User: The target is the Holliday junction branch migration complex subunit RuvA from Oenococcus oeni.

Target sequence: MYDFLTGIIKTIAAGYVGIDVNGIGFRVFTPNPYEYNQNDQTTIFTEQIVRDNQISLYGFKTVKERNLFQKLLNVSGIGPKSALAIIAGGDRDGLIAAVENGKPKYLTKFPGIGNKTAQQIVLDLKGKLGDFSKNIAPMKNLLENSAELDDALAALVALGFSSKEVNKINPKLASLGELTTDAYIQKGLKLLTK

Starting binder: SPEEEAADRRELRTLAAWVRLTAKNIAKYERWIYAIKKAGEAGTPVGMVLLAEYRHLIRILKRFKAKLQRQMAEIRARL

The predicted pose of the binder on its target:
Amino acid sequence: MYDFLTGIIKTIAAGYVGIDVNGIGFRVFTPNPYEYNQNDQTTIFTEQIVRDNQISLYGFKTVKERNLFQKLLNVSGIGPKSALAIIAGGDRDGLIAAVENGKPKYLTKFPGIGNKTAQQIVLDLKGKLGDFSKNIAPMKNLLENSAELDDALAALVALGFSSKEVNKINPKLASLGELTTDAYIQKGLKLLTK
Amino acid sequence: SPEEEAADRRELRTLAAWVRLTAKNIAKYERWIYAIKKAGEAGTPVGMVLLAEYRHLIRILKRFKAKLQRQMAEIRARL
């Protein structure tokens, strides 16, 4: 069982990346393969799943994401593809908050997660996500961002700026008051392309 | 004034660069949507999430591109 793979991304495909580790290509199923860049060196933290005579590698950018995947897999009604989709949905802080505050309705927005499974996730994981919730700073601005600002931040990432760069300008954009999505994007581009 | 015209021409170049950047990334997400569909992954849980996200981003970026193009047209009209 591999704990991690460090290598060069050679393939970016629907559902997986191919990582070349010293001439050995591993197919690694990931939440969003398009977040990786072709020919970049990276480390992927892996989980091996054996299912129906198949061995599959699932991979994550961080140990925390892999640990969340492992915890989700322990919930009855959650298979690897559903767990991967929950992580691909991108709002890990919202997921953790929903579990810890007993709000299963939030979880039903993910494909394959009905009311029964959402309640099971909360039942099985409540109180077990402490390491993840400890790292959720009081995200007053992030939790209180308007839909327009959230859409603009997502659009700036979509335009090729790193999440790190975009997160750094979030407080500046929020301080401009209530703007349209397009106005926030334009202000953000001015800040990021100086 | 010459100073105002010079500023407008700089703004046009900036807006044009942003239109190109926006168009490039719209095309990228459209290719990724096509790749997911072609691979037969559109109905999988991950595929459904990614398609929804990419379609939402494309809607935002197309509207933003149109705004930039309107701003460019306004500047061109006064030059």

Model: Every structure and outcome here is computed, and none comes from a binding measurement.

User: What do V46L and F64M do in the binder?

Model: Together they are predicted to be neutral. Leu46 trades the target's Leu84 and Ala85 for Pro31. Met64 keeps the old phenylalanine's contacts with target Asp182, Ile185 and Gln186 but misses Leu189, and binder Tyr54 loses its hydrogen bond to target Asn32. The starting binder remains the parent sequence.

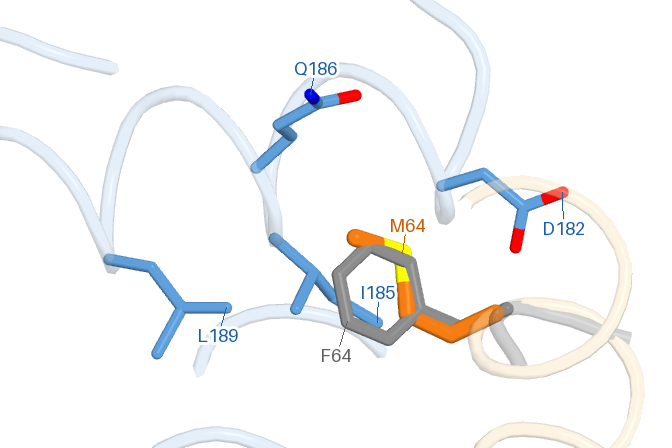
F64M beside target Asp182, Ile185, Gln186 and Leu189, with the old side chain gray, the new one orange and target residues blue. Only one of the repeated predictions is pictured each time, with dashes for its possible hydrogen bonds; some don't hold up in repeat predictions, and the text doesn't count them.

User: What about W32I with A39M?

Model: Predicted affinity hardly moves, so neither is kept. Isoleucine rests against the target's Tyr34 as tryptophan does, suggesting that this contact needs no aromatic ring. Met39, like alanine, only grazes target Ala14.

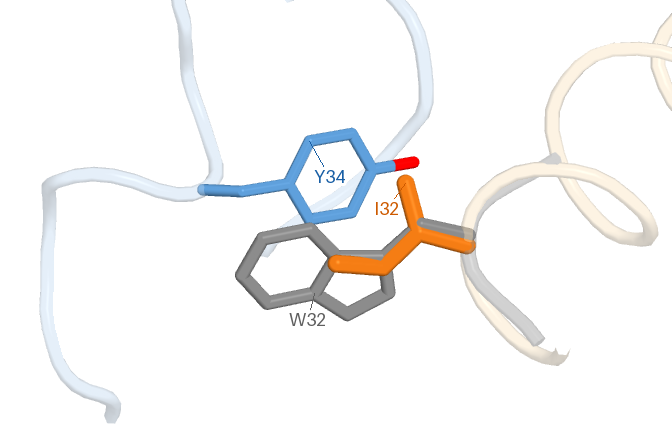
W32I next to target Tyr34.

User: And W32Y with M48I?

Model: This mutant is predicted to improve binding and becomes the parent sequence. Position 32 still meets the target's Tyr34, and position 48 its Pro111. A smaller ring and a stiffer, branched side chain may fit better, but the unchanged contacts don't explain the gain.

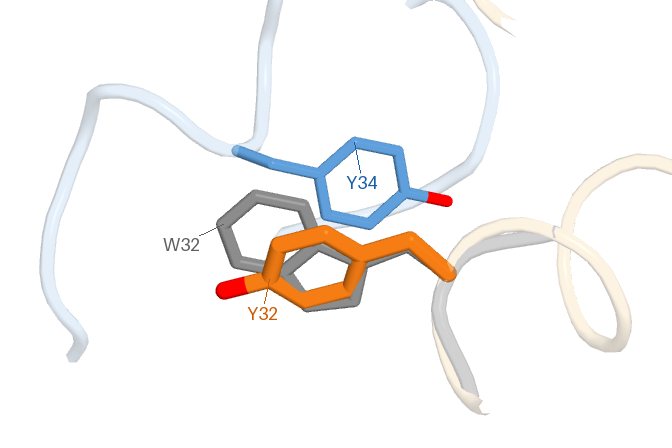
W32Y next to target Tyr34.

User: How do L61G and K67L fare?

Model: Predicted affinity falls sharply, and the binder has no reliable placement. In the parent sequence, Leu61 touches the target's Leu159 and Lys67 its Asp182. Glycine removes a hydrophobic side chain and tends to destabilize helices, while leucine removes a positive charge beside an acid. Either could contribute, and both are dropped.

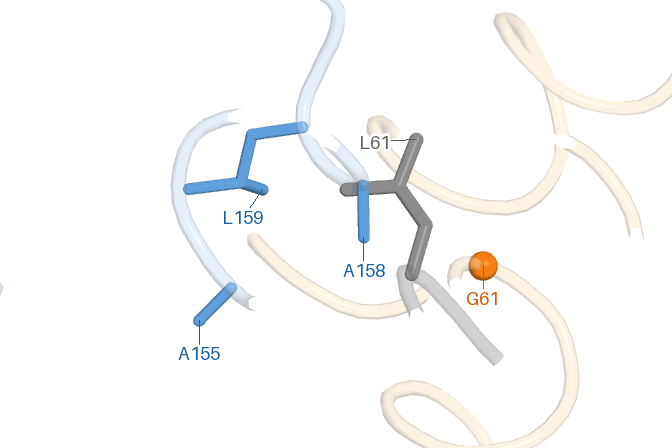
L61G with target Ala155, Ala158 and Leu159.

User: What happens with V46F and F64W?

Model: They are predicted to be highly damaging and are discarded. Phe46 gives up the target's Ala85 for Gly15, while Trp64 keeps phenylalanine's partners. Elsewhere, binder Trp18 shifts from target Gln186 and Lys190 toward Thr193, and binder Pro45 leaves target Lys81. The extra bulk may disturb how both binder helices sit.

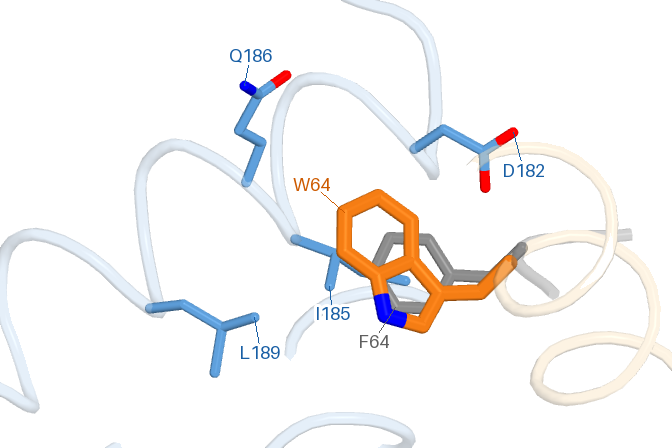
F64W among target Asp182, Ile185, Gln186 and Leu189.

User: What follows from P45A and I60V?

Model: The pair is predicted to diminish binding, so the parent sequence stands. Pro45 lies against the target's Lys81, whereas alanine merely brushes that area. Val60 still reaches target Asp151, though with a shorter side chain. Trimming either position may loosen the fit.

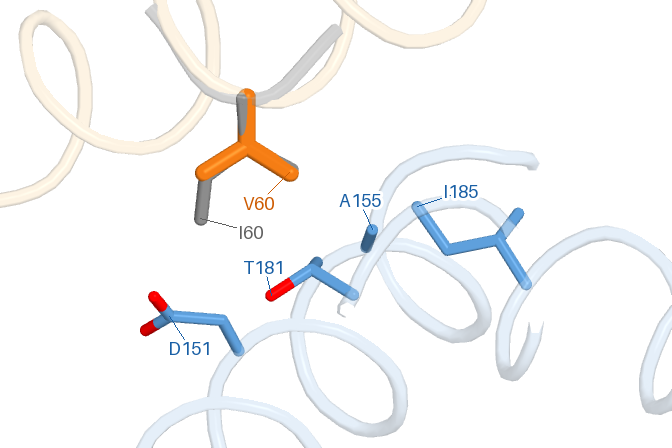
I60V near target Asp151, Ala155, Thr181 and Ile185.

User: What is the effect of E53Q with Y54F?

Model: Predicted affinity rises, and both are carried forward. Glu53 has no lasting partner, but Gln53 hydrogen-bonds to the target backbone at Ala88 and Gly89. An amide can donate hydrogen bonds to backbone carbonyls, which a charged glutamate cannot. Phe54 loses tyrosine's hydrogen bond to target Asn32 but stays against Tyr34, and binder His56 gains packing with target Asp151. The new backbone bonding is a plausible cause, though neither mutation appears alone.

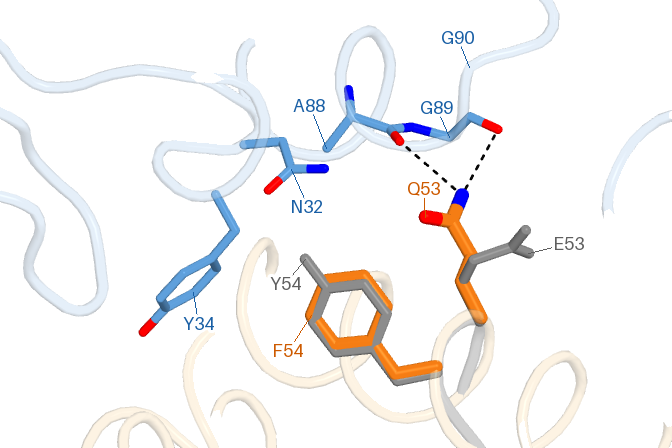
Y54F and E53Q with target Asn32, Tyr34, Ala88, Gly89 and Gly90.

User: How about L21W and K67I?

Model: These are predicted to impair binding and are not retained. Trp21 keeps leucine's contact with the target's Leu159, adds a hydrogen bond to its backbone and reaches Phe161. However, Ile67 cannot make lysine's hydrogen bond to target Gln186 and offers no charge to Asp182, while binder His56 loses its packing with target Asp151. The losses may outweigh the new contacts.

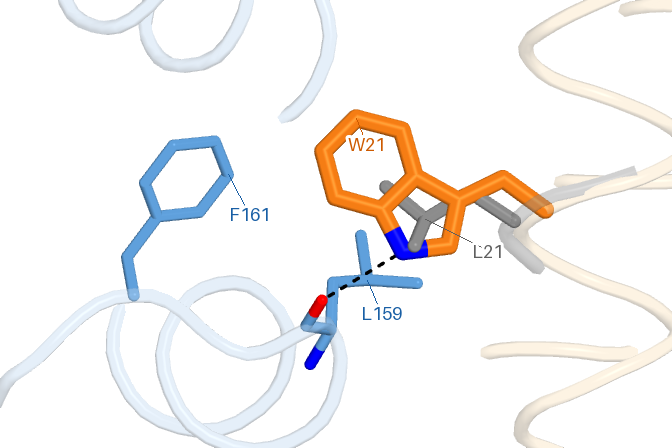
L21W beside target Leu159 and Phe161.

User: And L21A together with L61K?

Model: The mutant is predicted to be severely deleterious, with no dependable binding arrangement, and is set aside. Both original leucines meet the target's Leu159. Shortening one and replacing the other with a charged residue probably spoils this hydrophobic cluster.

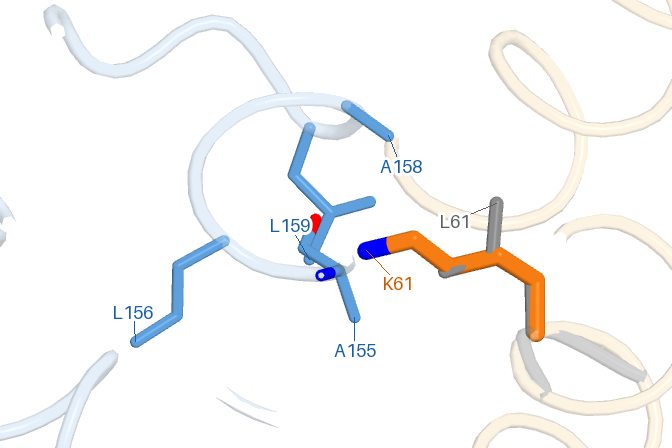
L61K, overlaid on the parent sequence's pose, with target Ala155, Leu156, Ala158 and Leu159.

User: What do I48M and H56K change?

Model: They are predicted to be tolerated without benefit, leaving the parent sequence as it is. The restored Met48 touches the target's Pro111, as isoleucine does. Lys56 replaces histidine's hydrogen bond and packing at target Asp151 with a salt bridge, so either side chain seems to suit that acid.

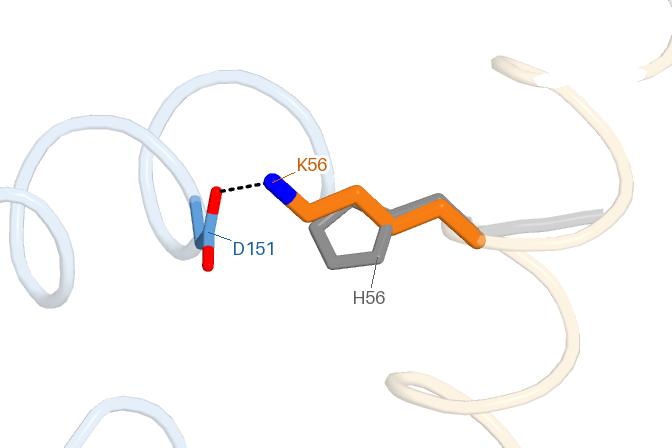
H56K beside target Asp151.

User: What about combining E41S, Q53E, I60M and L68F?

Model: Predicted affinity falls steeply, and none is kept. No convincing complex emerges, so the new contacts are unknown. In the parent sequence, Glu41 meets target Ala14, Gln53 bonds to the target backbone, Ile60 meets target Asp151, and Leu68 skims target Gln186. Earlier designs hold a pose with Glu53, so that reversal is unlikely to be the whole explanation.

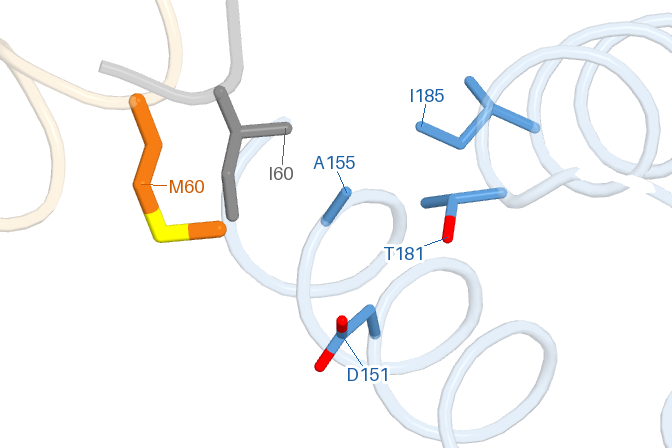
I60M near target Asp151, Ala155, Thr181 and Ile185.

User: And T22V, A35D, E41M and V46P?

Model: This set is predicted to boost binding and joins the parent sequence. Met41, in the binder's loop, extends glutamate's contact with target Ala14 to Gly15. Pro46 keeps valine's contacts with target Leu84 and Ala85 and adds Lys81; proline is often comfortable near the start of a helix, as here. Val22 presents a methyl in place of a hydroxyl near target Leu159, while Asp35 stays peripheral. Better nonpolar packing may explain the gain, but no single mutation can be credited.

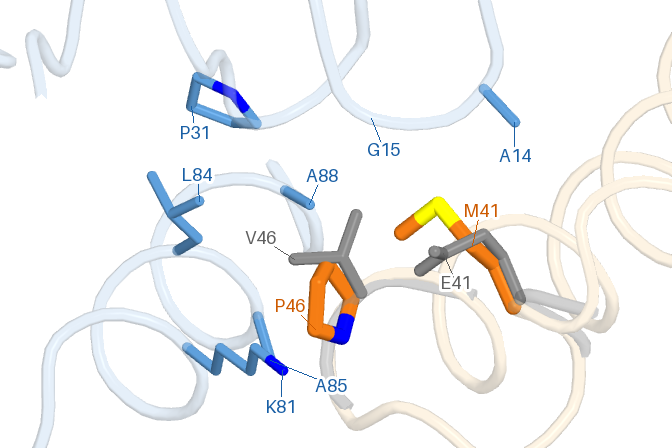
V46P and E41M with target Ala14, Gly15, Pro31, Lys81, Leu84, Ala85 and Ala88.

User: What if L61F is paired with F64L?

Model: The swap is predicted to be neutral and is not adopted. Phe61 spreads from the target's Leu159 onto Ala155 and Ala158, while Leu64 keeps Asp182 and Ile185 but loses Gln186 and Leu189. Binder Trp18 gains a hydrogen bond to target Thr193, and binder Val22 leaves target Leu159. Gains and losses may cancel.

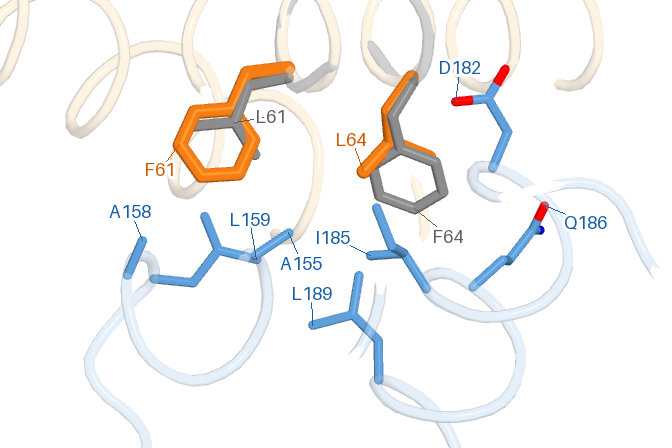
F64L and L61F with target Ala155, Ala158, Leu159, Asp182, Ile185, Gln186 and Leu189.

User: How do N25Y and L68S turn out?

Model: They are predicted to impair binding greatly, so both are dropped. Asn25 meets the target's Leu159, and tyrosine also reaches Ala158 and Gly160. Binder Tyr29 gains a hydrogen bond to the backbone of target Ala158, while position 68 remains marginal. These contacts don't account for the decline, though serine might weaken the binder's own helix packing.

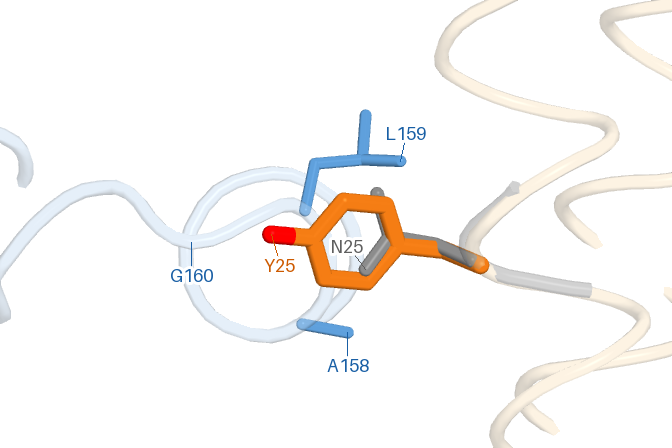
N25Y beside target Ala158, Leu159 and Gly160.

User: What about Y32F, P45H, I48V and L50S?

Model: The combination is predicted to be deleterious, and the parent sequence stays. Positions 32, 48 and 50 lose steady contact with the target's Tyr34, Pro111 and Asn32, respectively. His45 keeps target Lys81 but not Pro111. Binder Pro46 also leaves target Leu84 and Ala85, suggesting that this whole end of the interface loosens.

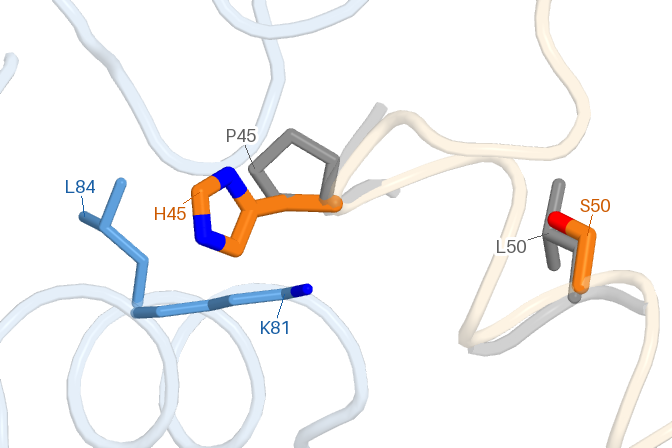
P45H and L50S near target Lys81 and Leu84, with the parent binder overlaid on the mutant's pose.

User: And D35H, I60A, L61M and F64Y?

Model: Predicted affinity falls a long way, and these are discarded. His35 stays peripheral, and Ala60 scarcely reaches the target's Asp151. Met61 moves from target Leu159 to Val157 and Ala158, while Tyr64 keeps Ile185 but exchanges Asp182, Gln186 and Leu189 for Ala155 and Leu159. Binder Trp18 and Val22 change partners too, so the helices appear to slide out of position.

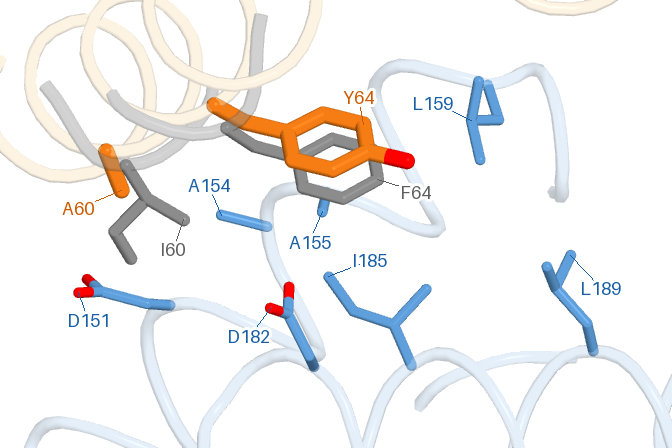
F64Y and I60A with target Asp151, Ala154, Ala155, Leu159, Asp182, Ile185 and Leu189.

User: Which design is best overall?

Model: The one carrying T22V, W32Y, A35D, E41M, V46P, M48I, E53Q and Y54F. Its predicted affinity is far above that of the starting binder, and its interface is modelled with confidence.

Final binder: SPEEEAADRRELRTLAAWVRLVAKNIAKYERYIYDIKKAGMAGTPPGIVLLAQFRHLIRILKRFKAKLQRQMAEIRARL

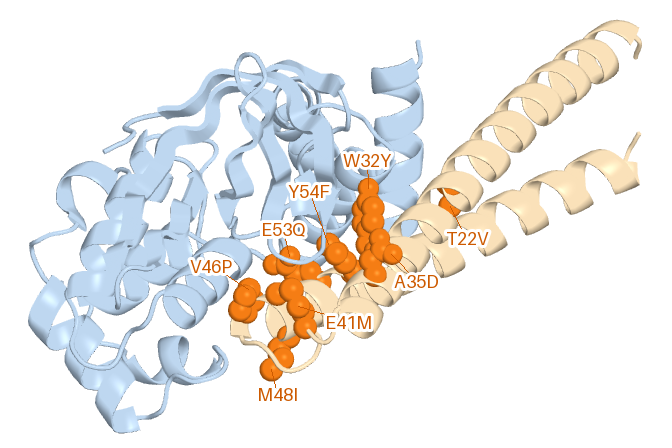
The final complex, with the target pale blue, the binder pale orange and side chains that differ from the start as orange spheres.

User: What does this target want from a binder?

Model: The predictions favor hydrophobic cover for the target's Leu159, from binder Leu21, Val22 and leucine or phenylalanine at 61. Nearby, binder Trp18 and Phe64 meet the target helix bearing Gln186 and Leu189, with methionine or leucine tolerated at 64 in the combinations tried.

At the other end, they favor close nonpolar packing: binder Tyr32 and Phe54 against target Tyr34, Met41 against target Ala14 and Gly15, and Pro45, Pro46, Ile48 and Val49 across the target's Lys81 to Ala88 stretch and Pro111.

The favored polar contacts join binder Gln53 to the target backbone, histidine or lysine at 56 to target Asp151, and binder Arg63 and Lys67 to target Asp182.

Although mutations only come in groups, the predictions argue against glycine or lysine at binder position 61, tryptophan or tyrosine at 64, and replacing Pro45, Ile60 or Lys67. They also caution against adding bulk just to gain contacts, since Trp21 and Tyr25 both reach further in mutants with lower predicted affinity.